# Design review: a nanobody against a DUF2188 protein

The target is a DUF2188 domain-containing protein from Actinomycetes, and the sequence used may be one domain of it. The binder is a 122-residue nanobody, with residues numbered sequentially rather than by an antibody scheme.

Target sequence: MASDRTVYRVQPERGQWKLSRDEAKVQHFENKADAVAEGRKRARAEQPSQLVVHDHHGKIEGESTYLNDPFPPRG

Starting nanobody: EVQLVESGGGLVQPGGSLRLSCAASGFTFSLNGMGWFRQAPGQEREFVAWINDDGEDTYYSDSAKGRFTISRDNAKNTVYLQMNSLKPEDTGVYFCAKRKPTAGSTRLFDSWGQGTQVTVSS

Folding the sequences together gives this model.
């Protein structure tokens, strides 16, 4: 496995936004906000998980981590 | 470029309250979780609180639970830390922090503010 948690991604695809779970397609959306909202809902329900949001060029723009992800007291 | 600017620190008596603010810029604030850390002189920097990107999930250190509240306003690109029932051991420099946006497991924070001093003394 690439991670000890499920990874949802929102990525641009052919003028739409794809939501995926561990690289498997879940759904397409016309706008990014709806893809992000559905991704948060699914990731929050399937902890431990992460939502990774890509910009229109495919670069990672943001991420959210849900429960069981330790936060180090130092960097 | 990422910039984080903390404010709201000061001198307060034990039992008092302070509200810290962190103004953020240079990244998509609403898509990134934010945290607060603190460091007392001669001590290691320690985790205080964290808030998810949409504000629906928060996490606190044992020392902060029940006394501190982290919140955010995504319209103003600002994260807050409301500190109540302050104790001398809360004295230190408080830092706002942004996590490094990477896929998979990550524990790294890649941006820090300059900090704001909180002093709790009788």
């Amino acid at each position: 496995m690439a991670s000890d948690r499920t990874v949802y991604r929102v990525q641009p695809e052919r003028g739409q936004w794809k939501l995926s779970r561990d690289e498997a397609k879940v759904q397409h959306f016309e706008n990014k906000a709806d893809a992000v909202a559905e991704g948060r809902k699914r990731a929050r329900a399937e902890q431990p998980s992460q939502l990774v949001v890509h910009d229109h060029h495919g670069k990672i723009e943001g991420e959210s981590t849900y429960l069981n992800d330790p936060f180090p007291p130092r960097g | 470029e990422v910039q984080l600017v903390e404010s709201g620190g000061g001198l307060v008596q034990p039992g008092g309250s302070l509200r810290l603010s962190c103004a953020a810029s240079g990244f998509t604030f609403s898509l990134n979780g934010m945290g607060w850390f603190r460091q007392a002189p001669g001590q290691e920097r320690e985790f205080v609180a964290w808030i998810n990107d949409d504000g629906e999930d928060t996490y606190y250190s044992d020392s902060a639970k029940g006394r501190f509240t982290i919140s955010r306003d995504n319209a103003k690109n600002t994260v807050y830390l409301q500190m109540n029932s302050l104790k001398p051991e809360d004295t230190g420099v408080y830092f706002c922090a942004k996590r490094k946006p990477t896929a998979g497991s990550t524990r790294l924070f890649d941006s820090w503010g300059q900090g704001t001093q909180v002093t709790v003394s009788s």

The site on the target spans a helical face bearing Val36, Arg40 and Arg44, strands that include Arg9, Gln50, Val52 and Glu61 through Tyr66, and loop residues such as Arg5, Ile60 and the tail from Pro70 to Gly75.

All structures here, and every gain, loss or tie, are computed rather than measured. Each variant is built on and compared with the template, the best design so far. The first template is the starting nanobody, which has no reliable placement on the target.

## 1. N32R/T106K

Variant N32R/T106K is predicted to lower affinity. It adds positive charge to the binder's CDR1 and CDR3 loops. Like the template, it has no reliable placement, so no contacts can explain the result. Neither substitution is kept.

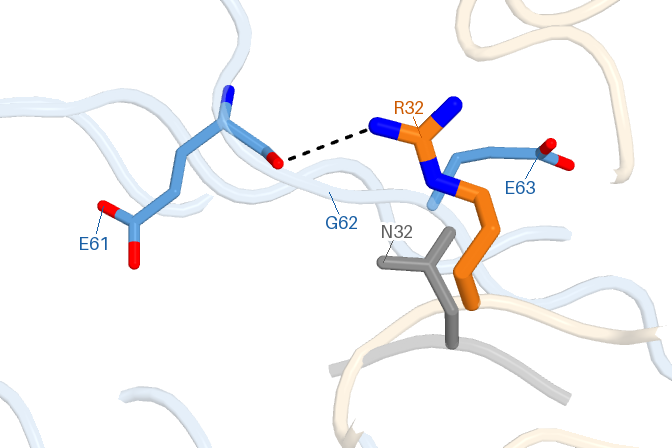
N32R near target Glu61, Gly62 and Glu63, with the old side chain gray, the new one orange and target residues blue. Here and below, any dashes link polar atoms that lie close in one sampled model; the text counts only contacts that most of the models share.

## 2. W50I

W50I leaves the binder's modelled hold on the target about as it was. A smaller, branched side chain replaces an aromatic one in CDR2, and the binding mode remains uncertain. The template retains Trp50.

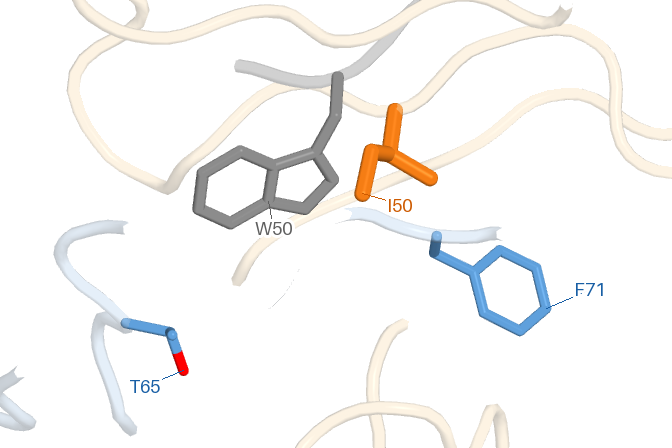
W50I with target Thr65 and Phe71.

## 3. S105P

Incorporating S105P is expected to boost affinity. The nanobody now takes a well-defined position, although its new Pro105 only grazes target Arg5. So slight a contact hardly explains the gain. Proline restricts the backbone and may, in this template, help CDR3 adopt a suitable shape. This variant becomes the template.

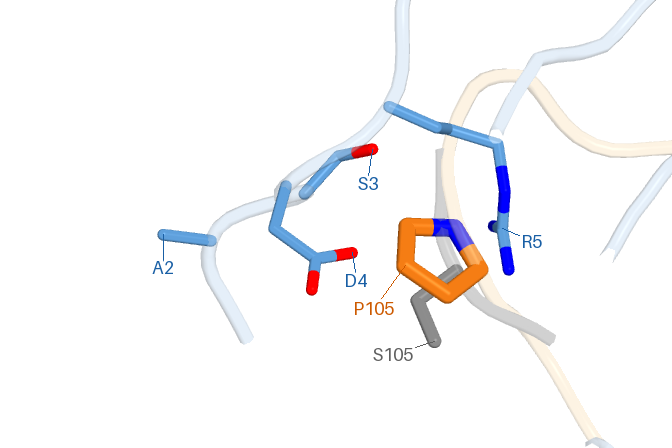
S105P beside target Ala2, Ser3, Asp4 and Arg5.

## 4. D53Y

D53Y yields a binder predicted to grip the target less firmly than the template does. In CDR2, Asp53 forms a salt bridge with target Arg40 and a hydrogen bond to target Ser64. With tyrosine there, the nanobody can no longer be placed reliably. The bulky ring probably fits poorly in this polar spot, and Asp53 stays.

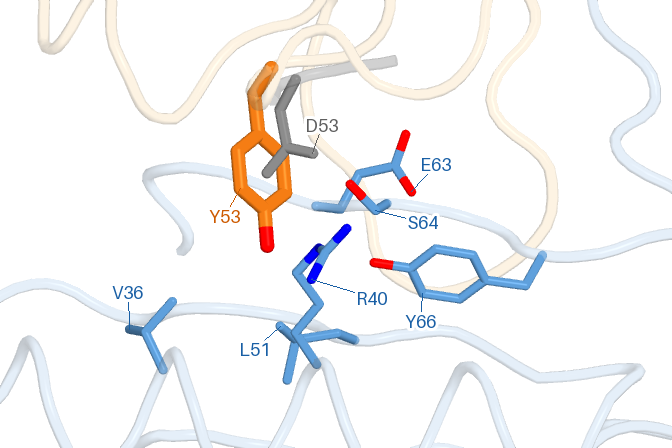
D53Y among target Val36, Arg40, Ser64 and Tyr66.

## 5. A103G/R107S

Carrying A103G/R107S, the binder is impaired in predicted binding. In CDR3, Ala103 lightly touches target Arg9, Gln50, Val52 and Ile60, whereas the Gly103 backbone hydrogen-bonds to target Arg9 and Glu63. Binder Arg107 lies against the like-charged target Arg74, while Ser107 rests on target Pro70.

Elsewhere, binder Glu56 gains contact with target Arg44, and the backbone of binder Thr102 trades its bond to target Gln50 for one to Glu63. Much of this looks favorable, so the contacts do not clearly explain the decline. Both substitutions are dropped.

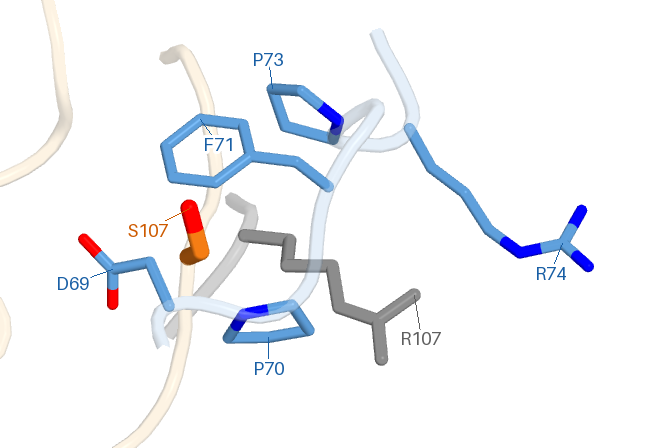
R107S with target Asp69, Pro70, Phe71, Pro73 and Arg74.

## 6. Y59L/P101L/F109L

Variant Y59L/P101L/F109L is computed to be affinity-lowering. In the template, binder Pro101 sits against target Ile60 and Gly62, while binder Tyr59 and Phe109 make no consistent contact. With the three leucines, the binding mode becomes uncertain. Altered packing or loop shape could be responsible, but no single substitution can be blamed, and none is kept.

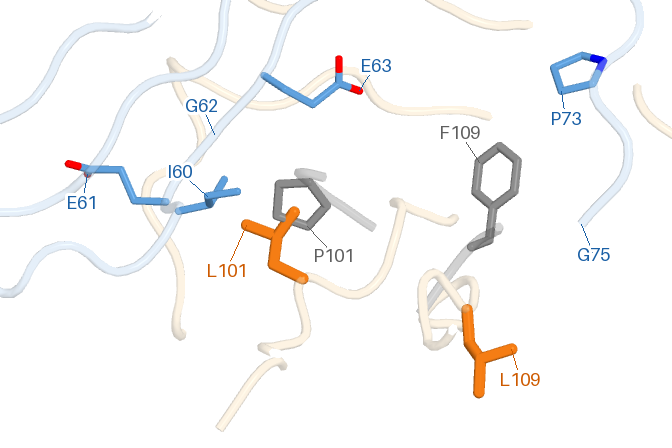
P101L and F109L laid onto the earlier design's pose, near target Ile60, Gly62, Pro73 and Gly75.

## 7. P101Y/A103R/R107K

P101Y/A103R/R107K leaves the predicted hold looser than the template's. Binder Tyr101 reaches target Val52, Ile60 and Glu63 and hydrogen-bonds to target Arg9. Binder Arg103 loses alanine's light contacts, and binder Lys107 lies on target Phe71 instead of Arg74. The backbone bond from binder Gly104 to target Gln50 also disappears, which may outweigh the new packing. The template stands.

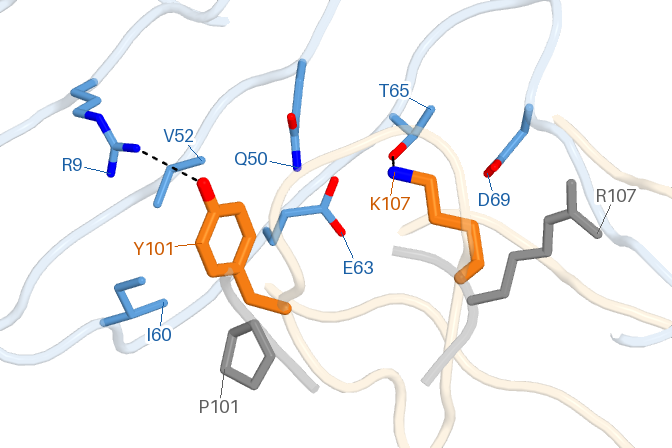
P101Y and R107K with target Arg9, Gln50, Val52, Ile60, Glu63 and Asp69.

## 8. P101Q

Incorporating P101Q is expected to reduce affinity. Binder Gln101 replaces proline's packing against target Ile60 and Gly62 with hydrogen bonds to the target backbone at Ile60 and Glu61. Binder Arg99 also gains a bond to target Thr65. Polar groups must shed water to make such bonds, so these may not repay the lost nonpolar contact. Pro101 stays.

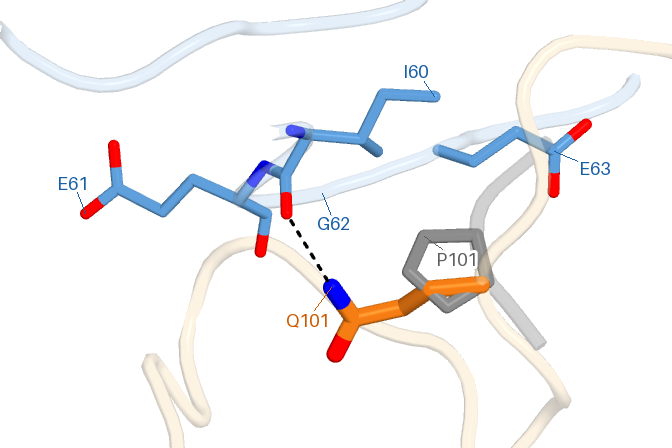
P101Q beside target Ile60 through Glu63.

## 9. P101Y/A103Y/P105S

P101Y/A103Y/P105S yields a binder modelled to grip less firmly than the template. Binder Tyr101 again bonds to target Arg9 and covers target Gln50, Val52, Ile60 and Glu63. Binder Tyr103 bonds to the backbone of target Met1, while Ser105 finds no lasting partner.

The nanobody shifts, bringing its Asn52, Tyr59 and Arg99 to target Tyr66, Leu67 and Thr65, respectively, but its Thr102 and Gly104 lose their backbone bonds to target Gln50. Those losses and the reversal of S105P are both plausible causes. The variant is set aside.

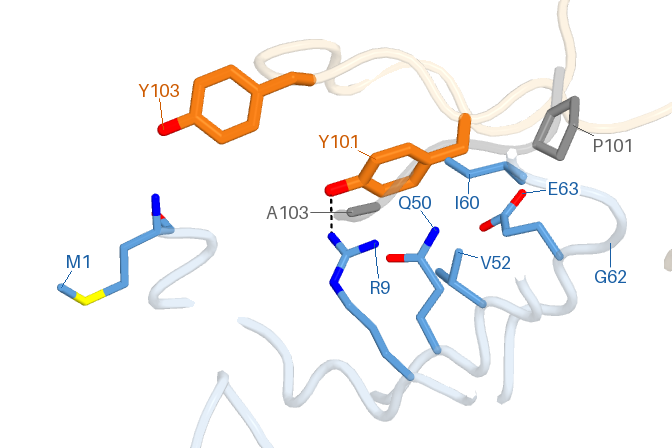
P101Y and A103Y with target Met1, Arg9, Gln50, Val52 and Ile60.

## 10. D53S

Carrying D53S, the binder is improved in predicted binding. Its Ser53 gives up the salt bridge but hydrogen-bonds to both target Arg40 and Ser64. Nearby, the backbone of binder Ser30 bonds to target Arg40, binder Asn52 bonds to the backbone of target Thr65, and binder Trp50 meets target Asp69. A smaller side chain that stays polar seems to let the neighboring loops seat more closely. This variant becomes the template.

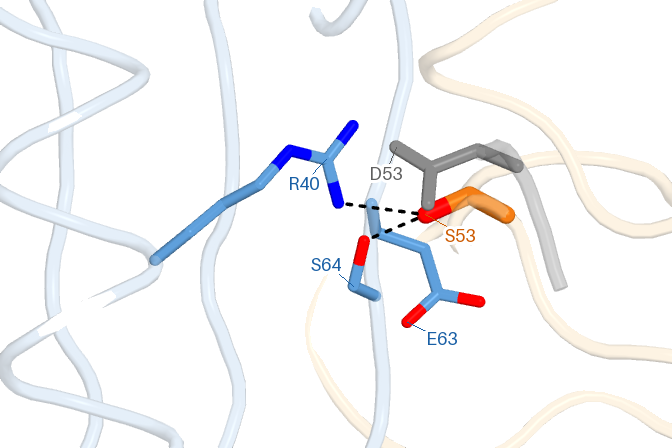
D53S with target Arg40, Glu63 and Ser64.

## 11. P101F/R107L

Variant P101F/R107L is predicted to enhance affinity. Where binder Pro101 lies along target Ile60 to Gly62, Phe101 spreads over target Gln50, Val52, Ile60 and Glu63. Binder Arg107 contacts target Pro73, whereas Leu107 rests against target Thr65.

The nanobody shifts, gaining a backbone bond from its Gly33 to target Glu63 and packing its Phe37 and Asn52 against target Gly75 and Ser64, respectively. Binder Trp50 leaves target Asp69, and binder Asp54 leaves target Tyr66. The phenyl ring plausibly suits the nonpolar patch, and leucine removes a positive charge near the target's Arg74, but their effects cannot be separated. Both enter the template.

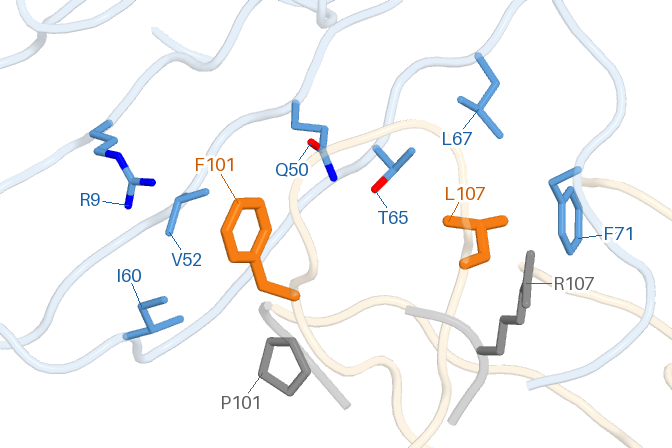
P101F and R107L with target Gln50, Val52, Ile60, Thr65 and Phe71.

## 12. E56L/T102N/L108I

E56L/T102N/L108I leaves the computed hold tighter. Binder Glu56 only brushes target Arg44, while Leu56 packs against it, perhaps using the arginine's hydrocarbon stem. Binder Asn102 preserves the backbone bond to target Gln50, and binder Ile108 swaps a faint contact with target Gly75 for one with Arg74. Binder Tyr59 loses its packing on target Phe71. Leu56 makes the clearest new contact, though it is not tested alone. All three join the template.

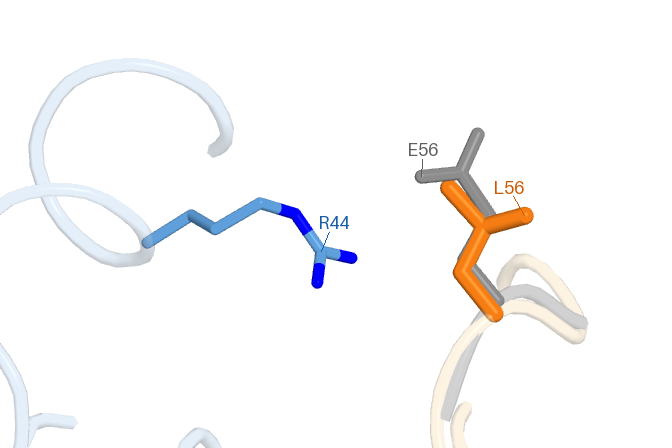
E56L beside target Arg44.

## 13. S53G

Incorporating S53G is expected to reduce affinity sharply. Without the hydroxyl, binder position 53 loses its hydrogen bonds to target Arg40 and Ser64 and merely skims the latter. Binder Asn52 also comes off target Ser64, and binder Asp54 loses its salt bridge with target Arg44.

New contacts from binder Asn32, Phe37 and Asp54 to target Gly62, Pro73 and Tyr66, respectively, do not compensate. Small size alone is apparently insufficient here, and Ser53 stays.

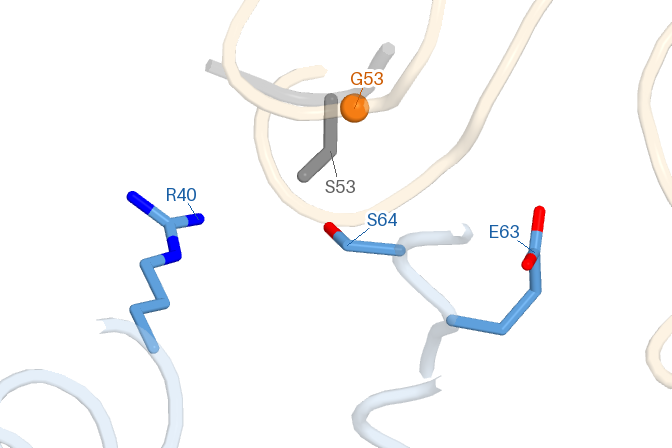
S53G with target Arg40, Glu63 and Ser64.

## 14. T28N/W50H/T106M

T28N/W50H/T106M yields a binder predicted to grip far less firmly than the template. Binder Thr28 both hydrogen-bonds to and packs against target Glu61, which Asn28 scarcely reaches. Binder His50, like Trp50, only grazes target Thr65, and binder Met106 loses threonine's faint contacts with the target's tail.

Binder Ser53 and Asp54 gain bonds to target Ser64 and Tyr66. However, binder Gly33 loses its bond to target Glu63, Asn52 its packing on target Ser64, and Asp57 its salt bridge with target Arg44. The change at position 28 is a likely contributor, but it is not isolated. None of the three is kept.

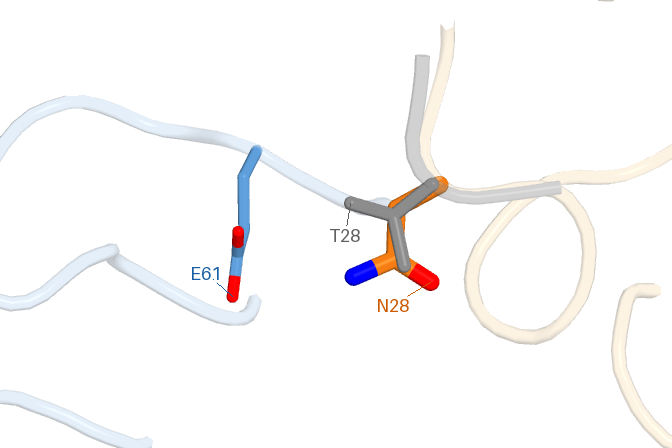
T28N beside target Glu61.

## 15. S30Y/P105E

Carrying S30Y/P105E, the binder is essentially unchanged in predicted binding. Its residue 30 bonds to target Arg40 through the backbone, which tyrosine can do as well as serine. Binder Glu105 gives up proline's packing on target Phe71 for glancing contacts with target Arg5 and Pro70. New packing of binder Leu31 on target Val36 and binder Leu107 on target Pro70 may offset that loss. Proline thus appears replaceable in this setting, but the template stays as it is.

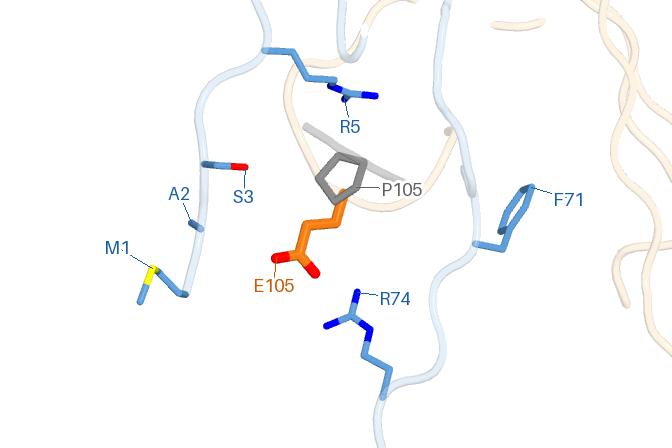
P105E with target Ser3, Arg5, Phe71 and Arg74.

## 16. F109L

Variant F109L is computed to lower affinity greatly. Binder Phe109, which has no steady partner in the template of variant 6, now lies against target Pro73, and leucine fails to maintain that contact. The nanobody shifts, bringing its Phe47 and Trp50 onto target Phe71 and its Asp54 onto target Arg40, while its Gly33 and Asn52 lose contacts with target Glu63 and Ser64. Aromatic rings pack well on proline, and this pairing may steady the whole interface. Phe109 stays.

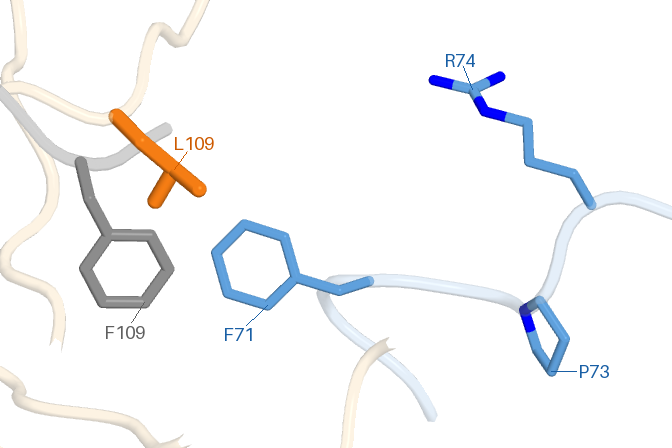
F109L with target Phe71, Pro73 and Arg74.

## 17. N52S/F101Y

N52S/F101Y leaves the modelled hold much looser. Binder Asn52 packs against target Ser64 and bonds to the backbone of target Thr65, whereas the shorter Ser52 only brushes target Thr65 and Tyr66. Binder Tyr101 retains most of phenylalanine's packing and bonds to target Arg9, but loses target Ile60.

Binder Asp54 gains contact with target Arg40, and the backbone of binder Pro105 bonds to target Arg5, without making up the difference. Either substitution could drive the decline, and neither is kept.

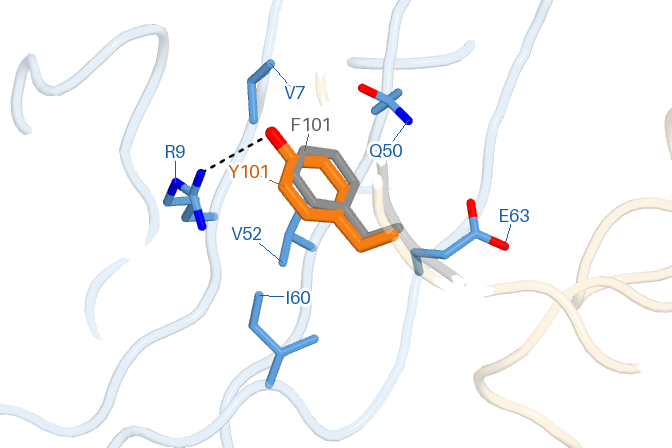
F101Y among target Val7, Arg9, Gln50, Val52, Ile60 and Glu63.

## The final design

The best design is variant 12, which carries D53S/E56L/P101F/T102N/S105P/R107L/L108I relative to the start. Its predicted binding is far better than the starting nanobody's, and its interface is modelled with confidence.

Final nanobody: EVQLVESGGGLVQPGGSLRLSCAASGFTFSLNGMGWFRQAPGQEREFVAWINSDGLDTYYSDSAKGRFTISRDNAKNTVYLQMNSLKPEDTGVYFCAKRKFNAGPTLIFDSWGQGTQVTVSS

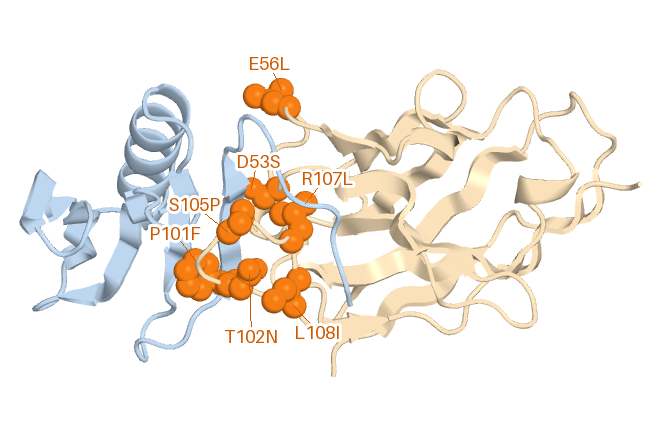
The final complex, with the target pale blue, the binder pale orange and side chains that differ from the start as orange spheres.

## What this target wants from a binder

The predictions favor a binder that follows the target strand from Glu61 to Thr65 with hydrogen bonds, here supplied by binder Thr28, Leu31, Asn32, Gly33, Asn52, Ser53 and Arg99. At binder position 53 they favor a small polar side chain: serine outperforms aspartate, while tyrosine and glycine each lose ground. Facing the target helix, binder Asp54 and Asp57 provide salt bridges to the arginines, and Leu56 adds packing.

In CDR3, the favored design places Phe101 over target Val52 and Ile60, keeps a backbone bond to target Gln50, and meets the target's tail with Pro105, Leu107 and Phe109, supported by framework Phe47 and Trp112. Single substitutions support the aromatic ring at 109 and proline over serine at 105, whereas Leu56, Phe101 and Leu107 succeed only as parts of combinations.

The predictions argue against glutamine at binder position 101 and, less directly, tyrosine, which appears only in losing combinations. They also counsel caution in replacing binder Thr28 or Asn52. Every large predicted loss removes the packing of binder Asn52 on target Ser64, even as other contacts form, so preserving the fit along this strand appears to matter more than adding hydrogen bonds elsewhere.